Design review of a minibinder against PA2169

The target was a bacterial four-helix-bundle protein of the PA2169 family.

Target sequence: MNDTTLSPSDVIDTLNGLIELSRDGQHGYEEAAQKIDSPDTKTFCLEQSRQRAHFVGELQTLVHVLGDEPDNTGTLTGALRRGWMDLKSALGGGDHAILVVVESSEDQAVREYQKALTKTLPADVREIVQRQSYSVKQAHDTIHVMRDRLAI

Starting binder sequence: PSFPFPDDDLTEEEREERRERIRAAFDDFLRIFARYVKRNGADEEATAMLIEGVERYDEAMAALDQ

Structure prediction before any mutation:
């Protein structure tokens, strides 16, 4: 037994969790972009969706290099939040209501990346995950500002 | 913030279109919610969504039926 070093299987599990999270982010930003009225905010959401798809590809490559078949799916949590965005929109919710849901998703994403980085990851894996984590934090902070400017 | 319900001059046809859109979105949400709860249990976030969703659905439908 290794004391604190993750097994290859544990590294793969961590990467697959981030793949699922990134698919949820991709689809969540796509849904948000469809509902958002502000052109600048819509464009930001579309850019973030493309970034999350890129993250999935990077993480899938790492799983392949480790000798396993990568995940390619989102989660029921992501589906629930997208359904919630749609219901809020149908009930007359505007950009603020949509951004509240997006920020909640990004709060989770920031936490999940931070959690992954507490593990003893191989250096090349850690470098990619750390860069993605920084990008997710920046997106979260941007969404927070955009939502806050629309408050009340 | 609440989901504002429009009090504009809606025709009965527009009211019915709005009812159908809301009903469809609510039905879809409930379907996803049931799957979520089966897998994950009813956590605080999901429960809060359902409570708010039901309240706003009832309010919207009542207002459209006036």
């Amino acid at each position: 037994m290794n004391d604190t070093t993750l097994s290859p299987s544990d590294v793969i599990d961590t990467l697959n969790g981030l793949i699922e999270l990134s698919r949820d982010g991709q689809h969540g930003y796509e849904e948000a972009a469809q509902k958002i009225d502000s052109p600048d905010t819509k464009t930001f959401c579309l850019e973030q969706s493309r970034q999350r798809a890129h993250f999935v590809g990077e993480l899938q490559t790492l799983v392949h290099v480790l000798g396993d078949e990568p995940d390619n799916t989102g989660t029921l949590t992501g589906a629930l939040r997208r359904g919630w965005m749609d219901l809020k929109s149908a009930l007359g919710g505007g950009d603020h209501a949509i951004l509240v849901v997006v920020e909640s998703s990004e709060d989770q994403a920031v936490r999940e990346y931070q959690k992954a980085l507490t593990k003893t990851l191989p250096a090349d894996v850690r470098e990619i995950v750390q860069r993605q984590s920084y990008s997710v934090k920046q997106a979260h902070d941007t969404i927070h500002v955009m939502r806050d400017r629309l408050a009340i | 913030p609440s989901f504002p319900f429009p009090d504009d001059d809606l025709t009965e046809e527009e009211r019915e279109e709005r009812r159908e859109r809301i009903r469809a979105a609510f039905d879809d949400f409930l379907r996803i919610f049931a799957r979520y709860v089966k897998r994950n249990g009813a956590d605080e976030e999901a429960t809060a969504m359902l409570i708010e969703g039901v309240e706003r659905y009832d309010e919207a439908m009542a207002a459209l039926d006036q």

All structures and outcomes described here were computed, and none has been tested in the laboratory.

The first candidate, Arg21Glu + Ile22Val + Ile32Leu, had weaker predicted binding than the starting design. On the binder's first helix, Arg21 had formed a salt bridge with target Asp86, despite lying near the positive Lys35. Glutamate lost that bridge, and the smaller Val22 only grazed target Ala90 and Leu91, where isoleucine had fitted closely. Leu32 kept the contacts with target Ala79 and Leu80, so the first two mutations were the likelier causes. The starting design remained the parent sequence.

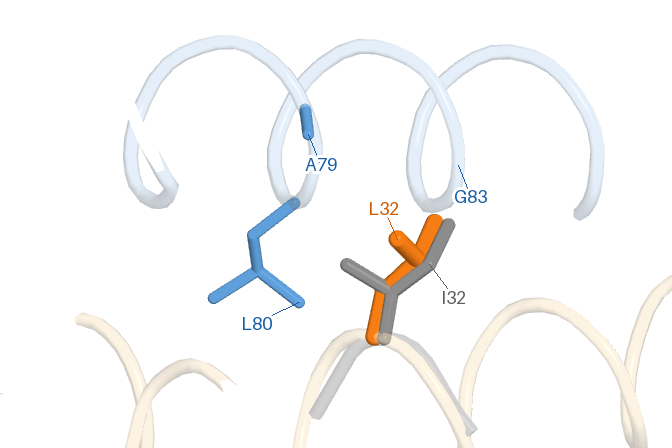
Ile32Leu beside target Ala79, Leu80 and Gly83, with the old side chain gray, the new one orange and target residues blue. These views use one predicted model apiece and draw its polar contacts as dashes; only those that persist from model to model count as bonds in the text.

Asp7Tyr + Leu50His also weakened predicted binding and was dropped. Tyr7, in the binder's opening loop, made a hydrogen bond to the backbone of target Leu91, where aspartate had made no lasting contact. Position 50, on the second helix, stayed clear of the target with either residue. The contacts did not explain the loss, though a polar histidine may have disturbed the binder's own core.

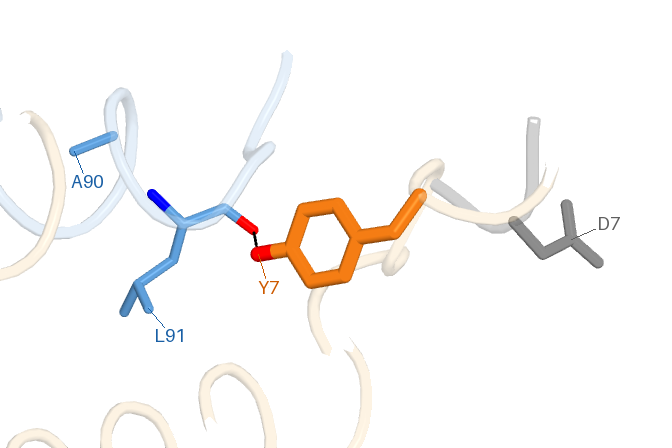
Asp7Tyr with target Ala90 and Leu91.

With Phe3Tyr + Asp7Tyr, predicted binding was stronger. Phe3 had had no stable partner, whereas Tyr3 lay against target Lys88, Leu91 and Gly93, and Tyr7 brushed Leu91. The binder's loop thus covered the end of a target helix and the glycine turn beyond it, where exposed backbone can suit a flat ring. Neither mutation was tested alone, and both were carried into the new parent sequence.

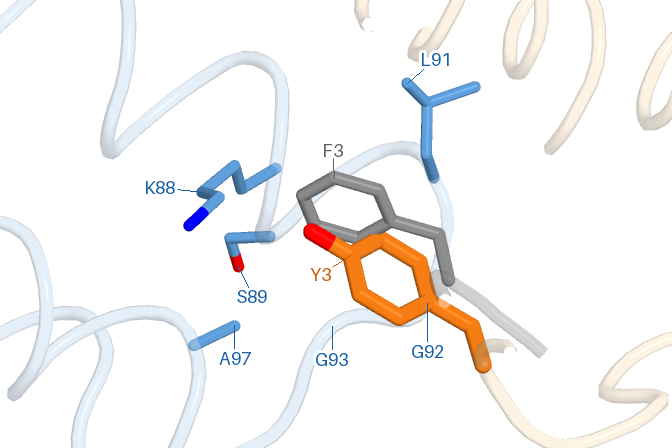
Phe3Tyr among target Lys88, Ser89, Leu91, Gly92, Gly93 and Ala97.

Arg18Leu + Phe29Ala made predicted binding much weaker, and the complex could no longer be modelled reliably. Binder Arg18 had only skimmed target Ala90, but Phe29 had sat in the middle of the interface against target Leu80, Trp84 and Leu87. Cutting that ring back to a methyl group probably left the hydrophobic patch unfilled. The pair was discarded.

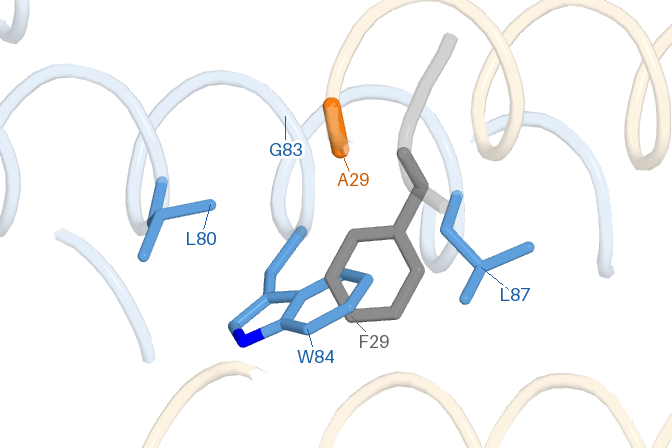
Phe29Ala with target Leu80, Gly83, Trp84 and Leu87.

Predicted binding fell steeply again with Phe29Val + Met49Phe, which gave no dependable placement on the target and was rejected. In the parent sequence, Phe29 and the second helix's Met49 both met target Leu80 and Trp84. Valine was probably too short to replace the ring, and a rigid phenylalanine at 49 evidently did not make up for it.

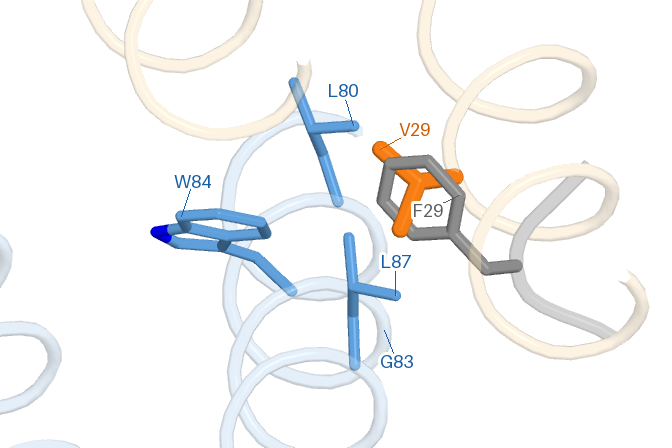
Phe29Val with target Leu80, Gly83, Trp84 and Leu87.

Glu45Arg + Gly53Leu was much weaker in predicted binding, and its position on the target was uncertain. Both mutations lay on the binder's second helix. Glu45 had paired with target Arg81, so arginine would have turned attraction into repulsion. Gly53 had lain close to target Trp84, Leu87 and Leu91, where a leucine may have had no room. Either could have accounted for the loss, and neither was kept.

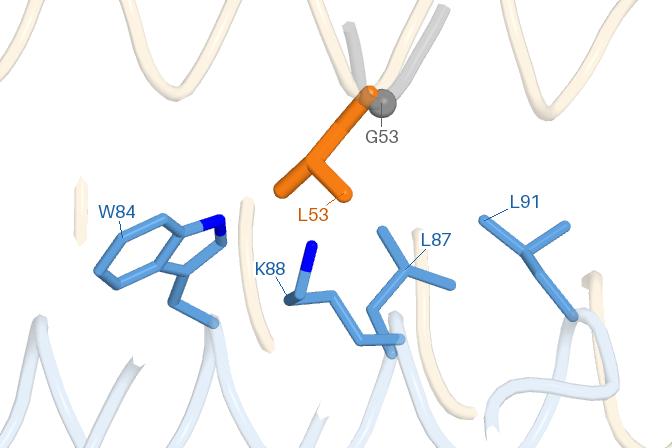
Gly53Leu with target Trp84, Leu87, Lys88 and Leu91.

A large drop in predicted binding ruled out Arg18Lys + Ala25Leu. Lys18 gave up arginine's faint contact with target Ala90. Binder Ala25 had nestled against target Asp86 and Leu87, while leucine reached only Asp86. That a larger residue touched less of the target suggested a tight spot, where extra bulk held the helices apart.

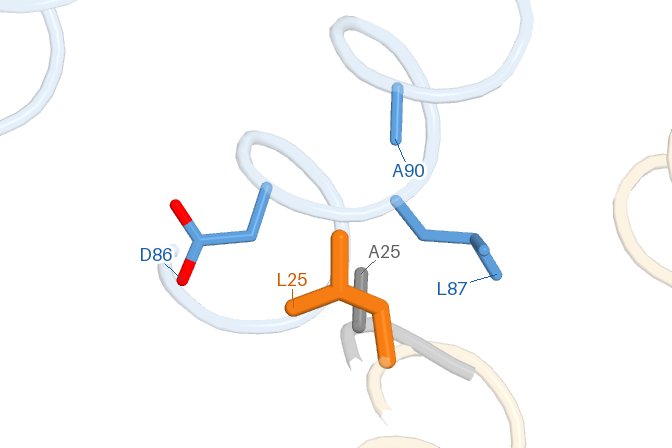
Ala25Leu with target Asp86, Leu87 and Ala90.

Phe29His + Ile32Val + Asn40Glu left predicted binding far weaker than that of the parent sequence, which stood. His29 met target Leu80, Gly83 and Trp84 but lost Leu87, and a smaller, polar ring was probably a poor match for this greasy surface. Val32 still reached target Ala79 and Leu80. Glu40 lost asparagine's light touch on target Leu76, and binder Arg35 came away from that leucine too.

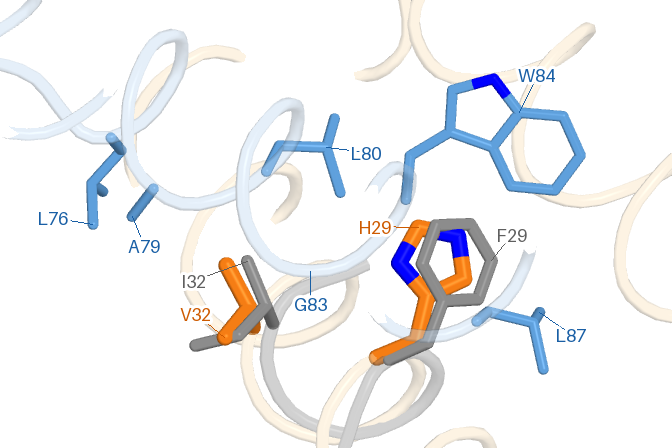
Phe29His + Ile32Val with target Leu76, Ala79, Leu80, Gly83, Trp84 and Leu87.

For Tyr7Leu + Glu52Met, predicted binding was much weaker, and the candidate was set aside. Leu7 lost the loop's glancing contact with target Leu91, while Met52 rested on target Trp84 as glutamate had. These small differences did not account for so large a loss. Removing a negative charge near target Lys88 may have mattered, although no salt bridge had been seen there.

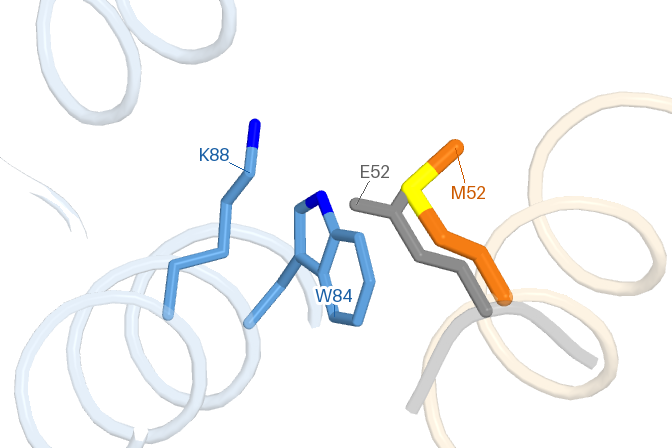
Glu52Met with target Trp84 and Lys88.

Arg21Met + Phe29Trp sharply weakened predicted binding and was not retained. Met21 held target Ala90 more loosely than arginine had. Trp29 donated a hydrogen bond to the backbone of target Leu80 and contacted Gly83 and Trp84, but Leu87 was lost, as was the contact between binder Arg35 and target Leu76. Histidine had caused the same shift in company with other mutations, which suggested that this site favored phenylalanine's particular shape and nonpolar ring.

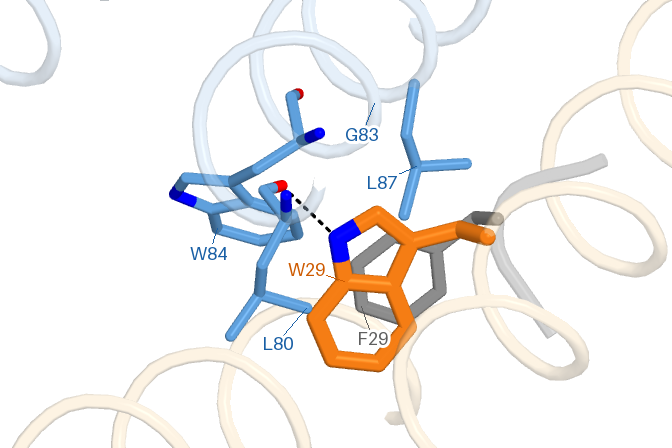
Phe29Trp with target Leu80, Gly83, Trp84 and Leu87.

Arg18Lys + Ile32Leu + Tyr36Ala gave stronger predicted binding and became the parent sequence. Binder Tyr36 had covered target Leu76, Thr77 and Leu80, whereas alanine just reached the two leucines. Binder Phe33 loosened from Leu80, Lys18 left target Ala90, and Leu32 preserved the contacts with Ala79 and Leu80. The contacts did not explain the gain, though removing a bulky ring may have let the helix settle better. Lys18 and Leu32 had each appeared in a weaker candidate, so their presence here shifted suspicion onto their earlier companions, especially Ala25Leu.

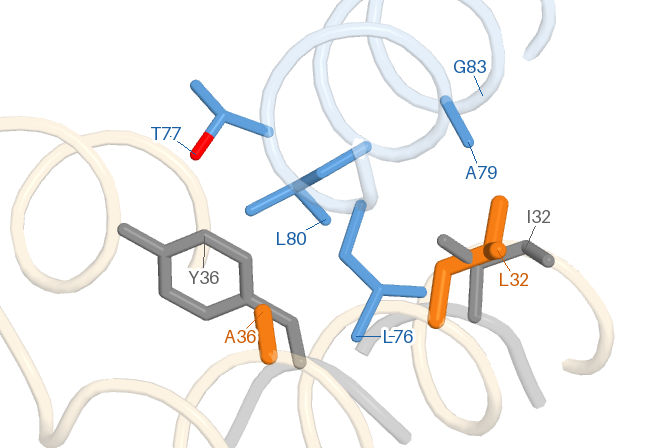
Ile32Leu + Tyr36Ala with target Leu76, Thr77, Ala79, Leu80 and Gly83.

Predicted binding was weaker with Leu30Met + Ala46Ile + Arg56Asp, so the parent sequence was unchanged. Met30, like the leucine before it, stayed off the target. Ile46 pressed more firmly on target Leu80 than alanine had, and Asp56 kept arginine's contact with target Leu91 while adding a salt bridge to Lys88. Binder Glu45 also gained a bridge to target Arg111, but Ala25 lost target Asp86. The added contacts may have been outweighed by a shifted fit, or by aspartate's poor tendency to form helices.

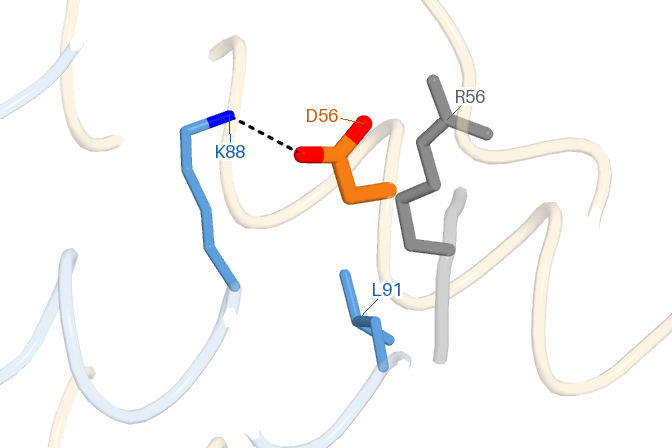
Arg56Asp with target Lys88 and Leu91.

Arg35Lys + Gly53Arg + Tyr57Phe led to much weaker predicted binding, with no trustworthy model of the complex, and was abandoned. Binder Arg35 had leaned on target Leu76 and Tyr57 had grazed Leu91, and both received conservative replacements. The drastic change was at Gly53, where a long, charged side chain would have faced target Trp84 and Leu87. Together with the leucine tried earlier, it suggested that this position had little space to spare.

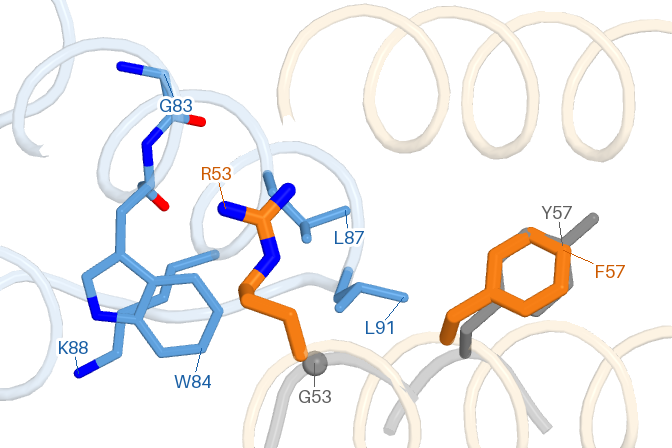
Gly53Arg + Tyr57Phe laid onto the parent sequence's pose, with target Gly83, Trp84, Leu87, Lys88 and Leu91.

Glu12Pro + Phe33Tyr + Met49Ile was rejected because predicted binding was far weaker. Position 12 was away from the target before and after, and Tyr33 met target Leu80 more fully than phenylalanine had. Ile49 kept methionine's contacts with target Leu80 and Trp84 and added Arg81. However, binder Glu45 lost its hydrogen bond to target Ser104, Ala25 lost Asp86, and Arg35 lost Leu76. Despite new backbone hydrogen bonds to target Ala90 and Leu91, the binder seemed less well seated.

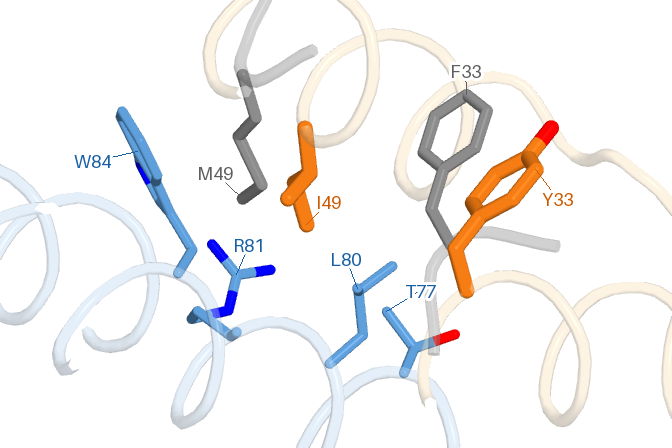
Met49Ile + Phe33Tyr with target Thr77, Leu80, Arg81 and Trp84.

Tyr3Phe + Arg56Leu reduced predicted binding and was not carried forward. Phe3 covered target Leu91, Gly92 and Gly93 as tyrosine had, and also touched Lys88. Leu56 maintained the contact with Leu91, while binder Tyr7 and Lys18 gained hydrogen bonds to the target backbone. Nothing in these contacts explained the decline, which could have come from losing either the tyrosine hydroxyl or the arginine.

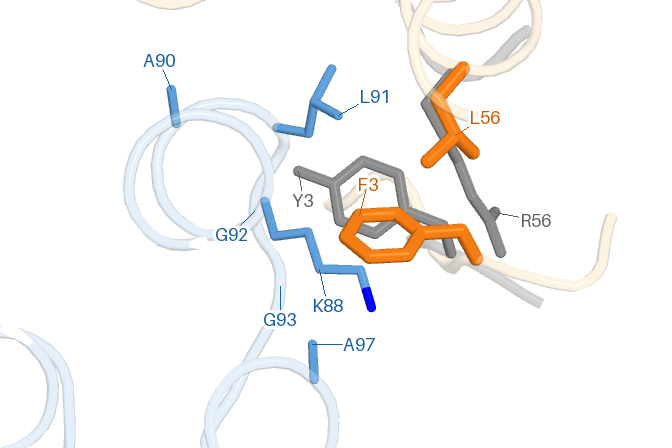
Tyr3Phe + Arg56Leu with target Lys88, Ala90, Leu91, Gly92, Gly93 and Ala97.

Much weaker predicted binding followed Arg21Glu + Met49Ile, and the parent sequence stayed. Glu21 still touched target Ala90 and removed the like-charge pairing with Lys35, but it forfeited the salt bridge to Asp86. Ile49 again reached target Arg81, and the binder again lost the contacts of Ala25 with Asp86, Arg35 with Leu76 and Glu45 with Ser104. The repeated pattern pointed to the shared isoleucine.

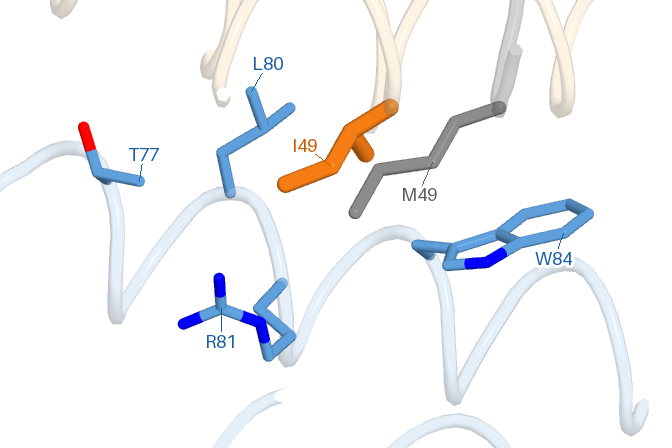
Met49Ile with target Thr77, Leu80, Arg81 and Trp84.

Ala46Ile + Met49Ile likewise had far weaker predicted binding and was dropped. Ile46 tightened the contact with target Leu80, and Ile49 met Leu80 and Trp84 as methionine had, so no lost contact explained the result. Still, every candidate carrying Ile49 had fallen heavily, whereas the earlier one with Ile46 had fallen less. Isoleucine branches next to the backbone and probably could not follow this surface as flexible methionine did.

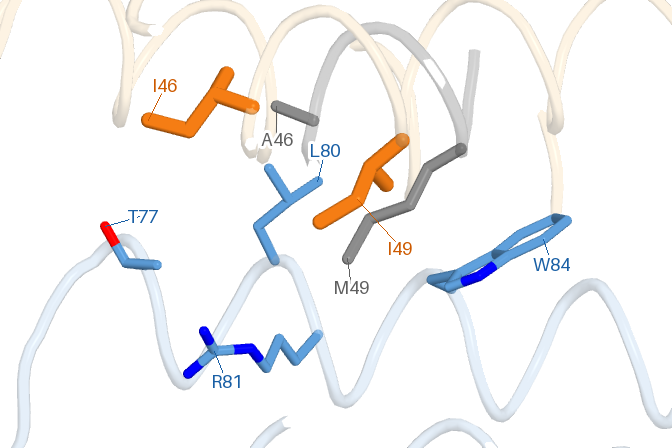
Met49Ile + Ala46Ile with target Thr77, Leu80, Arg81 and Trp84.

With Arg39Trp + Ala60Glu, predicted binding was weaker, and neither mutation was adopted. Trp39, near the end of the binder's first helix, lay on target Leu76 just as arginine had. Glu60 made fuller contact with target Leu91 than alanine had, but brought a charge beside a hydrophobic side chain. That may have been costly, although the contacts showed no clear cause.

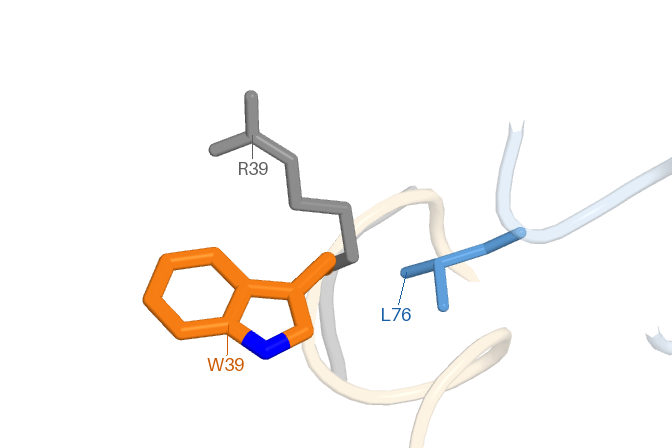
Arg39Trp with target Leu76.

Tyr3Glu + Phe33Met + Arg56Trp lowered predicted binding and did not replace the parent sequence. Glu3 gave up the ring's contacts with target Leu91, Gly92 and Gly93 and merely brushed Ala97. Met33 fitted more closely against target Leu80, Trp56 stayed on Leu91, and binder Pro6 and Tyr7 picked up contacts with Gly92 and Leu91, respectively. Losing the aromatic cover was a plausible cause, but every candidate that replaced Arg56 had also been weaker.

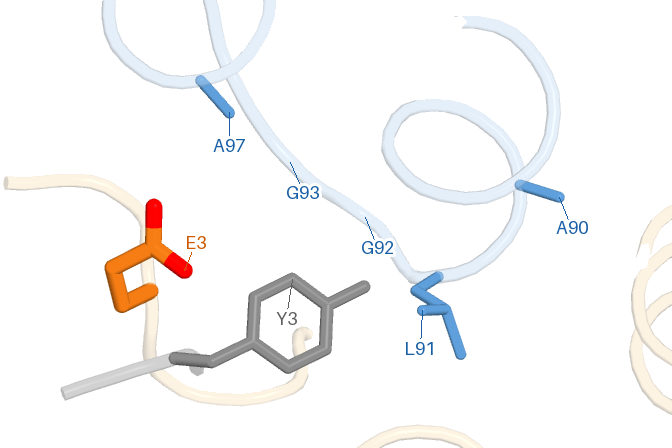
Tyr3Glu with target Ala90, Leu91, Gly92, Gly93 and Ala97.

The best design overall carried Phe3Tyr + Asp7Tyr + Arg18Lys + Ile32Leu + Tyr36Ala. Its predicted binding was stronger than that of the starting design, and its interface was modelled with confidence.

Final binder sequence: PSYPFPYDDLTEEEREEKRERIRAAFDDFLRLFARAVKRNGADEEATAMLIEGVERYDEAMAALDQ

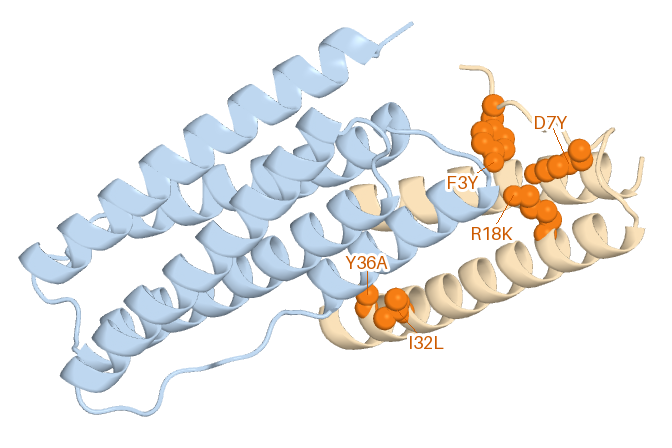
The whole final complex, with the target pale blue, the binder pale orange and the side chains that differ from the start as orange spheres.

The predictions favored a close hydrophobic fit along target Leu80, Trp84, Leu87 and Leu91. On the binder, that meant phenylalanine at 29 and flexible methionine at 49, flanked by Ile22, Phe26 and Leu32, with alanine at 25 and glycine at 53 where space appeared tight. Position 36 did not need a large ring. Around this core, the favored design had Arg21 paired with target Asp86, Glu45 with Arg81 and Ser104, Glu52 on Trp84, Arg35 and Arg39 on Leu76, and Arg56 on Leu91. Tyr3 covered the target's glycine turn, with Tyr7 nearby.

The predictions argued against replacing binder Phe29, adding bulk at 25 or 53, putting isoleucine at 49, or reversing the charges at 21 and 45. Because mutations were always combined, these preferences were inferences, best supported at 29 and 49. Extra hydrogen bonds and salt bridges often appeared in candidates with weaker predicted binding, so preserving the central fit seemed to matter more than adding contacts.